Client: Which surface of the target, 2-iminobutanoate/2-iminopropanoate deaminase, does this antibody Fv cover?

The target sequence is: MTNIYRNPENSYSLRSVEVPTDSRMLFISGQTATDKDGNTPSDPDIQADIVYKKIIESLDQAGMTKEDLVKTNVYITDPKYTPSVYKAGQKYNPNSKQAGTLVYVKALASPEVFIEIEAIAAKK

The starting design is: VH: QITLKESGPTLVKPTQTLTLTCTFSGFSVSTYGVDVSWIRQPPGKALEWLALIFYDDDKRNNPSLKSRLTVTKDTSKNQVVLTMTNMDPVDTATYYCARSVGFGGFDYWGQGTLVTVSS VL: DIQMTQSPSSLSTSVGDRVTITCRASQGIYNILAWYQQKPGKAPKLLIYEASNLQSGVASRFSGSGSGTDFTFTISSLQPEDVATYFCQQYMDSTMTFGQGTKLEIK

Consultant: It covers a helical stretch, the neighbouring loops and a little of one strand. Structures and binding effects alike come from assessing computer-modelled interfaces, not from measurement. Numbering runs sequentially along each chain.

Client: What is the verdict on heavy-chain Y55R and D56S with light-chain Y30K?

Consultant: Detrimental, by prediction. Two aromatic rings and an acid give way to a more positive surface. Neither this design nor the start can be placed reliably on the target, so contacts offer no explanation.

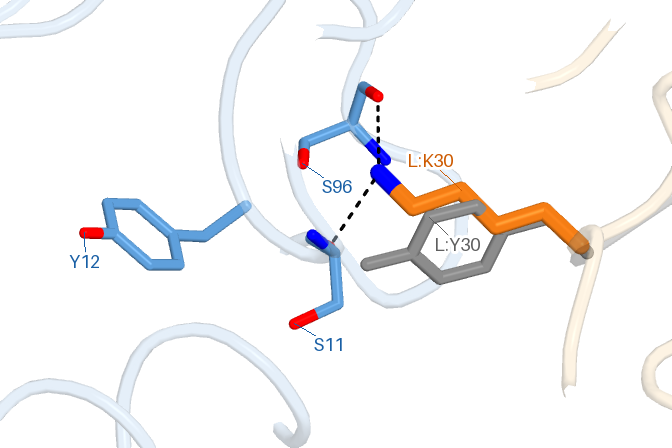
Light-chain Y30K near target Ser11, Tyr12 and Ser96, with the old binder laid onto the new pose, the old side chain gray, the new orange and the target residues blue. Each close-up shows one of several predicted models, with close polar atoms joined by dashes; only those that persist from model to model count as bonds in the text.

Client: Does heavy-chain Y55R with light-chain G28E push affinity up or down?

Consultant: Down, in the model. Charges replace a ring and a flexible glycine, and the binding position remains uncertain. Both designs with heavy-chain Arg55 lose, though neither isolates it.

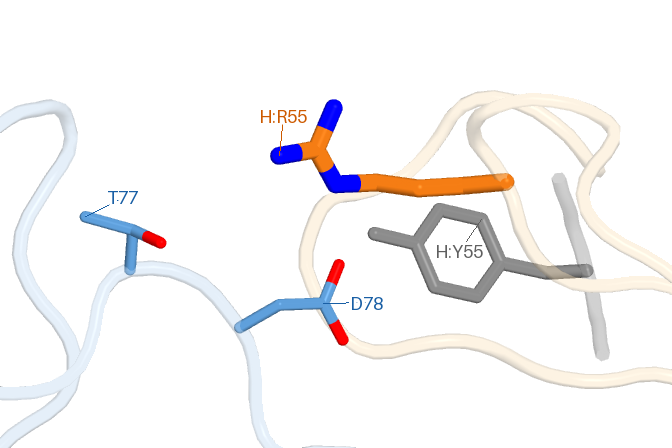
Heavy-chain Y55R beside target Thr77 and Asp78.

Client: Does heavy-chain G102M with light-chain Y30F and M92W bind less or more avidly than the start?

Consultant: Less avidly, it is predicted. Both CDR3 loops gain bulk and CDR-L1 loses a hydroxyl, but there is no dependable interface to show which matters.

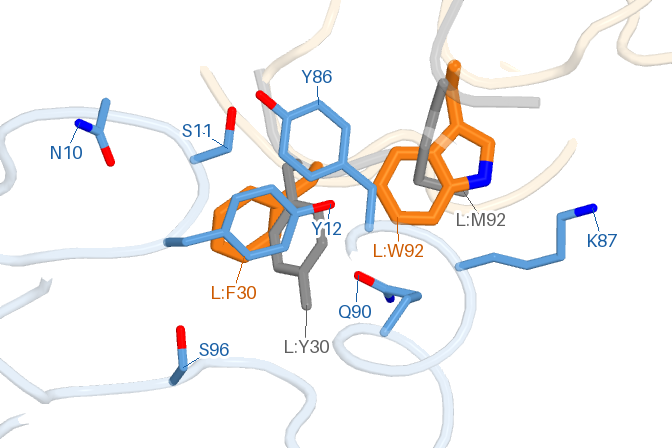
Light-chain Y30F and M92W near target Tyr12, Tyr86, Lys87 and Gln90.

Client: Your verdict on light-chain M92Q alone?

Consultant: Predicted to be detrimental. A polar amide replaces a greasy side chain of similar length. The position may prefer hydrophobic character, although the docking is too uncertain to show why.

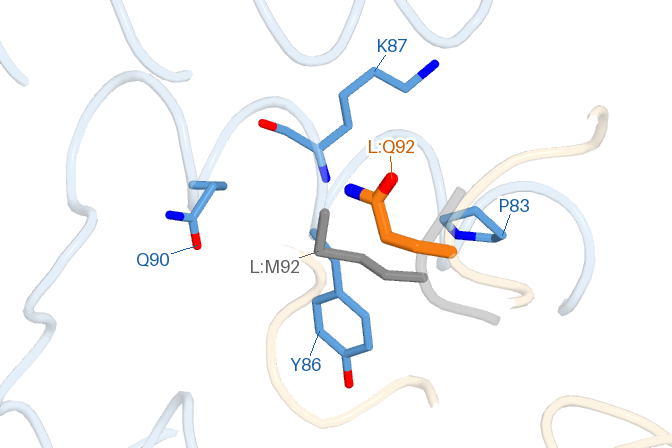
Light-chain M92Q near target Pro83, Tyr86, Lys87 and Gln90.

Client: I'd welcome your opinion on which way heavy-chain F103E with light-chain Y30T moves affinity.

Consultant: Down, by prediction, so the start is still the best design so far. Losing two aromatic rings may remove packing surface, but no trustworthy contacts confirm that.

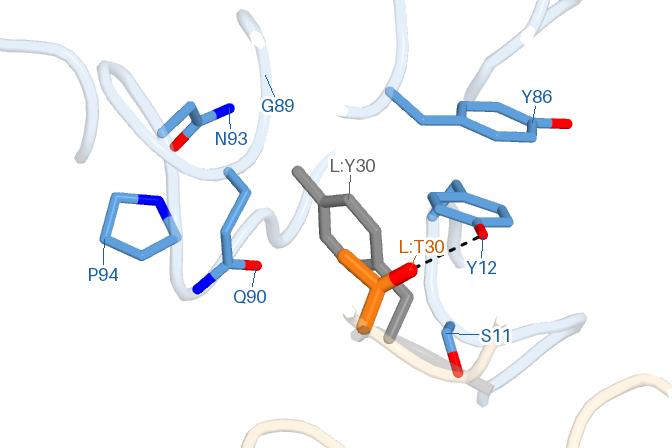
Light-chain Y30T near target Tyr12, Tyr86, Gly89 and Gln90.

Client: Does the light-chain T95H design bind less or more avidly?

Consultant: More avidly, the model suggests, and the substitution is carried forward. The antibody now takes a well-defined position on the target. Yet this CDR-L3 histidine makes no lasting contact with it, so the benefit may be indirect, perhaps through loop shape.

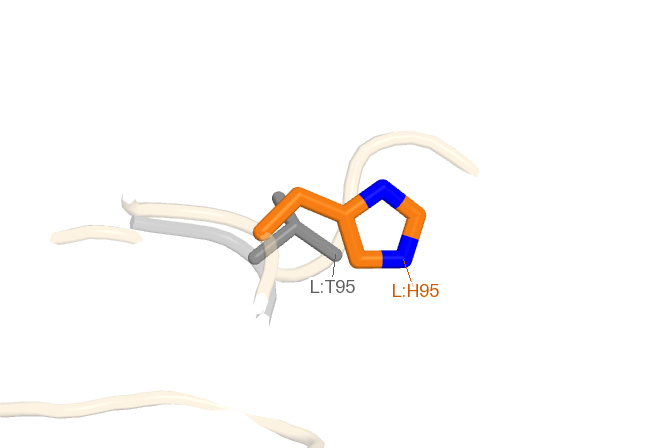
Light-chain T95H, with no target residue close enough to be drawn.

Client: What is the verdict on heavy-chain Y55L with light-chain D93S and S94R?

Consultant: Strongly detrimental, as predicted against the best design so far. Beforehand, heavy-chain Tyr55 lies against target Asp78 and hydrogen-bonds to it, light-chain Asp93 forms a salt bridge with target Lys87, and light-chain Ser94 grazes target Pro83. Afterwards, the docking becomes unreliable. Leucine cannot supply that hydrogen bond, nor serine the salt bridge, so either loss could contribute, as could the bulky arginine.

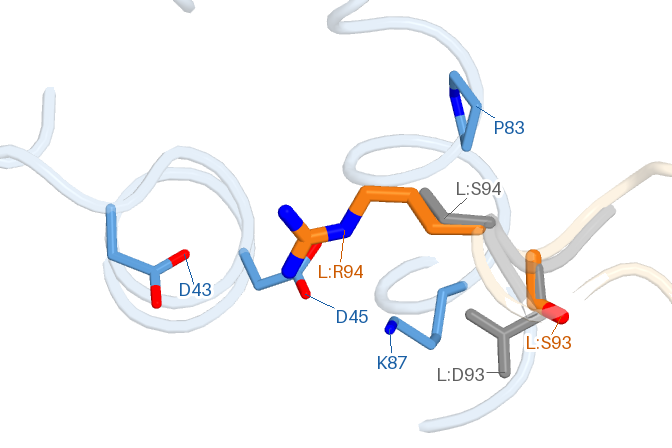
Light-chain S94R and D93S, laid onto the earlier design's pose, near target Asp43, Asp45, Pro83 and Lys87.

Client: Do heavy-chain Y32W and D56W push affinity up or down?

Consultant: Far down, in the model. Heavy-chain Tyr32 rests on target Pro79, while heavy-chain Asp56 pairs with target Lys80 despite the like charge of target Asp78 nearby. With the tryptophans, no clear binding position remains. Crowding and the lost charge pair are both plausible causes.

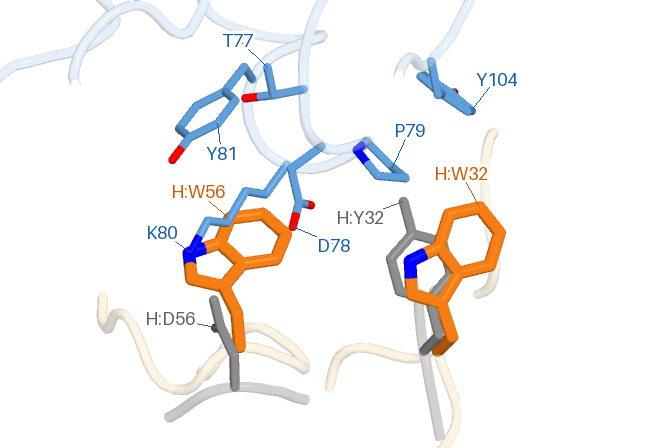
Heavy-chain Y32W and D56W, laid onto the earlier design's pose, near target Asp78, Pro79 and Lys80.

Client: May I ask whether heavy-chain D35E and F54Y with light-chain Y30F bind less or more avidly than the best design so far?

Consultant: More avidly, by prediction, and all three are kept. Heavy-chain position 35 has no persistent target contact either way, and either ring at 54 lies against target Lys80. Light-chain Phe30 gives up hydrogen bonds to the backbone of target Gly89 and Gln90, but retains packing with Ser11, Tyr12, Tyr86 and Gln90 and adds Gly89 and Pro94. The hydroxyl seems dispensable, though no single substitution can take the credit.

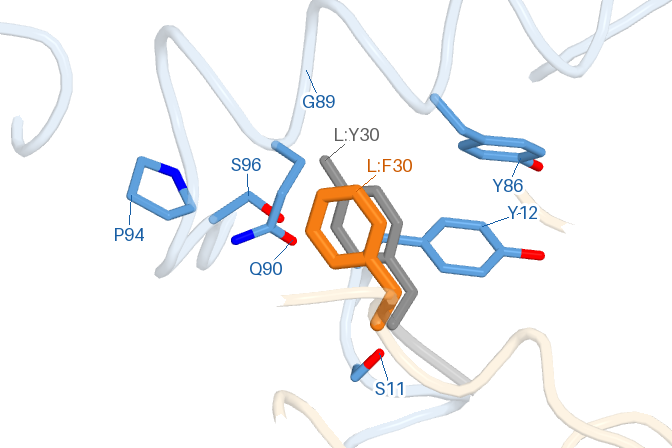
Light-chain Y30F near target Tyr12, Tyr86, Gly89, Gln90 and Pro94.

Client: Your verdict on heavy-chain Y32F with light-chain S94A?

Consultant: Detrimental, according to the model. Each removes a hydroxyl, yet the ring still meets target Pro79 and the alanine still brushes target Pro83. The contacts do not explain the loss.

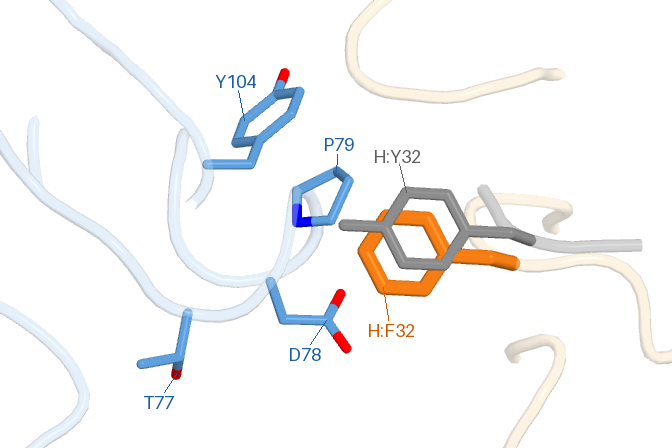
Heavy-chain Y32F near target Thr77, Asp78, Pro79 and Tyr104.

Client: Which way do heavy-chain Y32K, V36P and G105P move affinity?

Consultant: Neither direction, it seems from the prediction, so they are not adopted. The lysine trades ring packing on target Pro79 for glancing contact with Thr77, Asp78 and Pro79. Neither new proline engages the target, and opposing effects could be cancelling.

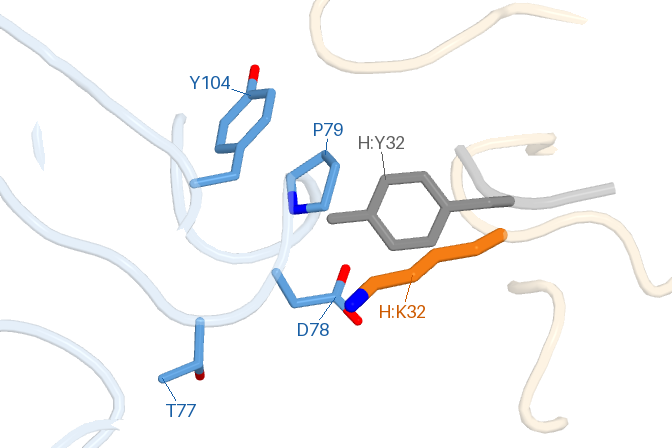
Heavy-chain Y32K near target Thr77, Asp78, Pro79 and Tyr104.

Client: With light-chain L33V and S94T, is binding less or more avid?

Consultant: More avid, as modelled, and both are carried forward. Light-chain position 33 has no steady hold on the target, and threonine skims target Pro83 just as serine does. These beta-branched residues might firm up their loops, but the contacts reveal no cause.

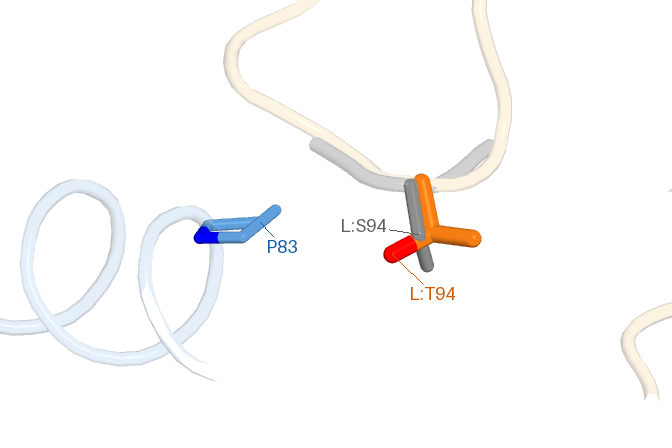
Light-chain S94T beside target Pro83.

Client: What is the verdict on heavy-chain E35S with light-chain F30Y?

Consultant: Neutral, by prediction, so the best design so far stands. The restored tyrosine hydrogen-bonds to the backbone of target Gln90 and meets Ser11 instead of Gly89, keeping Tyr12, Tyr86 and Gln90. Heavy-chain position 35 still makes no regular contact. Either ring appears acceptable on this patch.

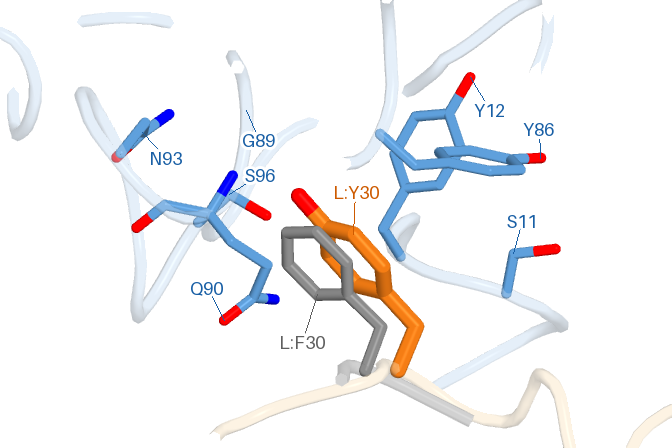
Light-chain F30Y near target Ser11, Tyr12, Tyr86 and Gln90.

Client: Do light-chain N31M and M92L send affinity up or down?

Consultant: Down, the model indicates. Light-chain position 31 shifts from target Ser11 and Tyr12 to Asn10 and Ser11. Light-chain Leu92 keeps target Tyr86 and Lys87 but loses Gln90. Since designs with glutamine or tryptophan there also lose, methionine's slender, hydrophobic reach may fit best, though only glutamine is tried alone.

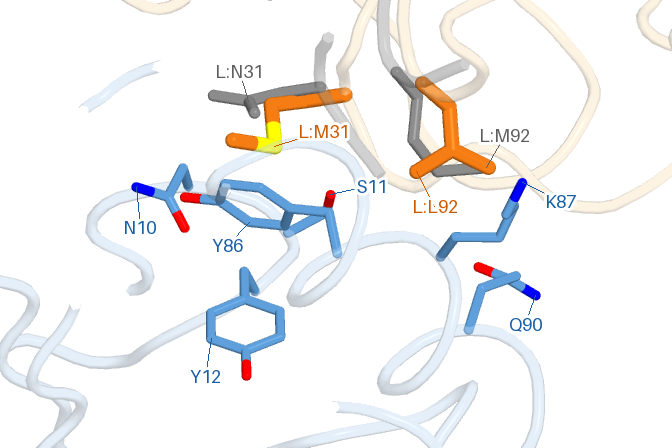
Light-chain M92L and N31M near target Asn10, Ser11, Tyr12, Tyr86, Lys87 and Gln90.

Client: Does the design with heavy-chain E35S and D58F plus light-chain I32F bind less or more avidly?

Consultant: Less avidly, it is predicted. Heavy-chain Phe58 still touches target Lys80 but cannot form the aspartate's salt bridge. Light-chain Phe32 adds target Tyr12 to the existing Tyr86 contact, and heavy-chain position 35 stays unengaged. The lost charge pair may outweigh the extra packing.

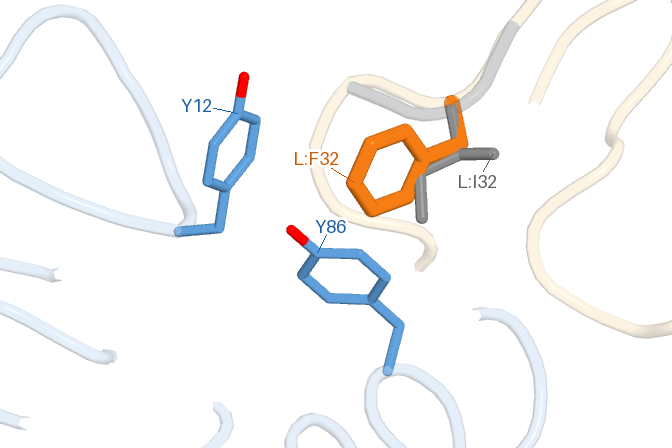
Light-chain I32F beside target Tyr12 and Tyr86.

Client: Your verdict on heavy-chain G105P and F106L?

Consultant: Beneficial, by prediction, and both are kept. Neither CDR-H3 position holds the target before or after. Proline restricts the backbone and leucine takes less room, so together they may settle the loop into a useful shape.

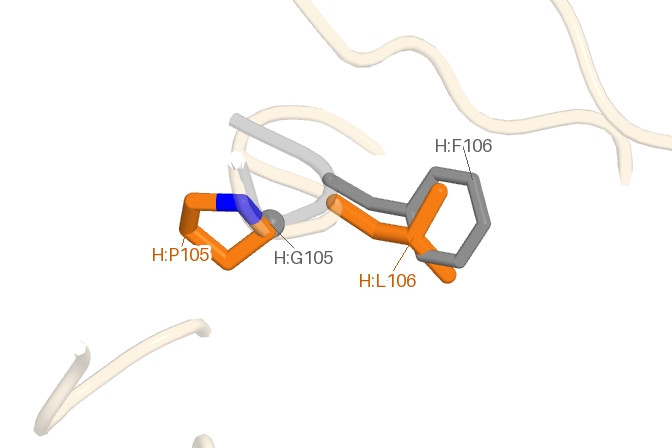
Heavy-chain G105P and F106L, with no target residue close enough to be drawn.

Client: Do heavy-chain Y32K, V36P and L106F push affinity up or down?

Consultant: Down, in the model. The lysine loses the tyrosine's contact with target Pro79 and only grazes Thr77 and Asp78, while the other two positions remain without stable contact. Lost packing may contribute, but the earlier design with this lysine is neutral, so undoing heavy-chain Leu106 could matter too.

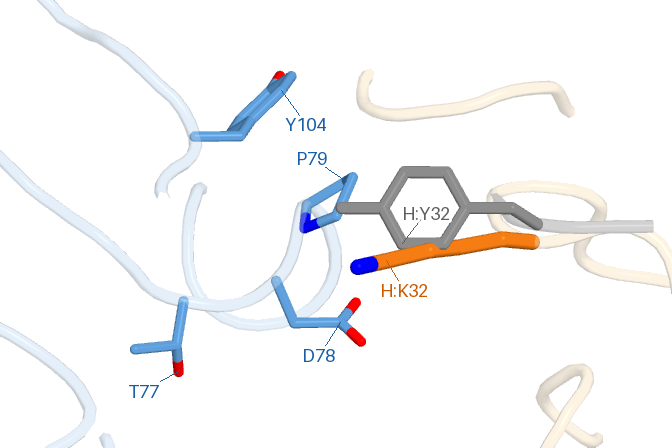
Heavy-chain Y32K alongside target Thr77, Asp78, Pro79 and Tyr104.

Client: Which design is best overall?

Consultant: The one with heavy-chain D35E, F54Y, G105P and F106L and light-chain Y30F, L33V, S94T and T95H. It is predicted to bind far better than the start, with a confidently modelled interface.

Its sequence is: VH: QITLKESGPTLVKPTQTLTLTCTFSGFSVSTYGVEVSWIRQPPGKALEWLALIYYDDDKRNNPSLKSRLTVTKDTSKNQVVLTMTNMDPVDTATYYCARSVGFGPLDYWGQGTLVTVSS VL: DIQMTQSPSSLSTSVGDRVTITCRASQGIFNIVAWYQQKPGKAPKLLIYEASNLQSGVASRFSGSGSGTDFTFTISSLQPEDVATYFCQQYMDTHMTFGQGTKLEIK

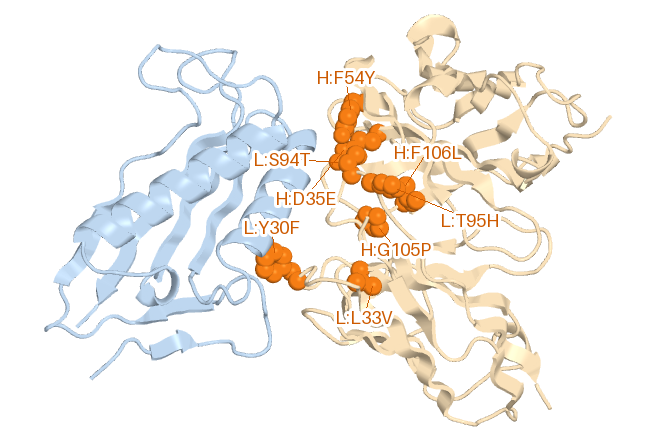
The whole final complex, with the target pale blue, the binder pale orange and side chains that differ from the start as orange spheres.

Client: What does this target want from a binder?

Consultant: The predictions favor acids facing its lysines: heavy-chain Asp56 and Asp58 for target Lys80, and light-chain Asp93 for target Lys87. They also favor heavy-chain tyrosines at 32 against target Pro79, at 54 against Lys80, and at 55 hydrogen-bonding to Asp78.

Around target Tyr86, they favor hydrophobic packing from heavy-chain Phe103 and light-chain Ile32 and Met92, with phenylalanine or tyrosine at light-chain 30. Residues with little or no contact matter too, most clearly light-chain His95.

The predictions argue against removing those acids, putting tryptophans at heavy-chain 32 and 56, or replacing heavy-chain Tyr55 or light-chain Met92, although most of these cautions rest on substitutions made in combination.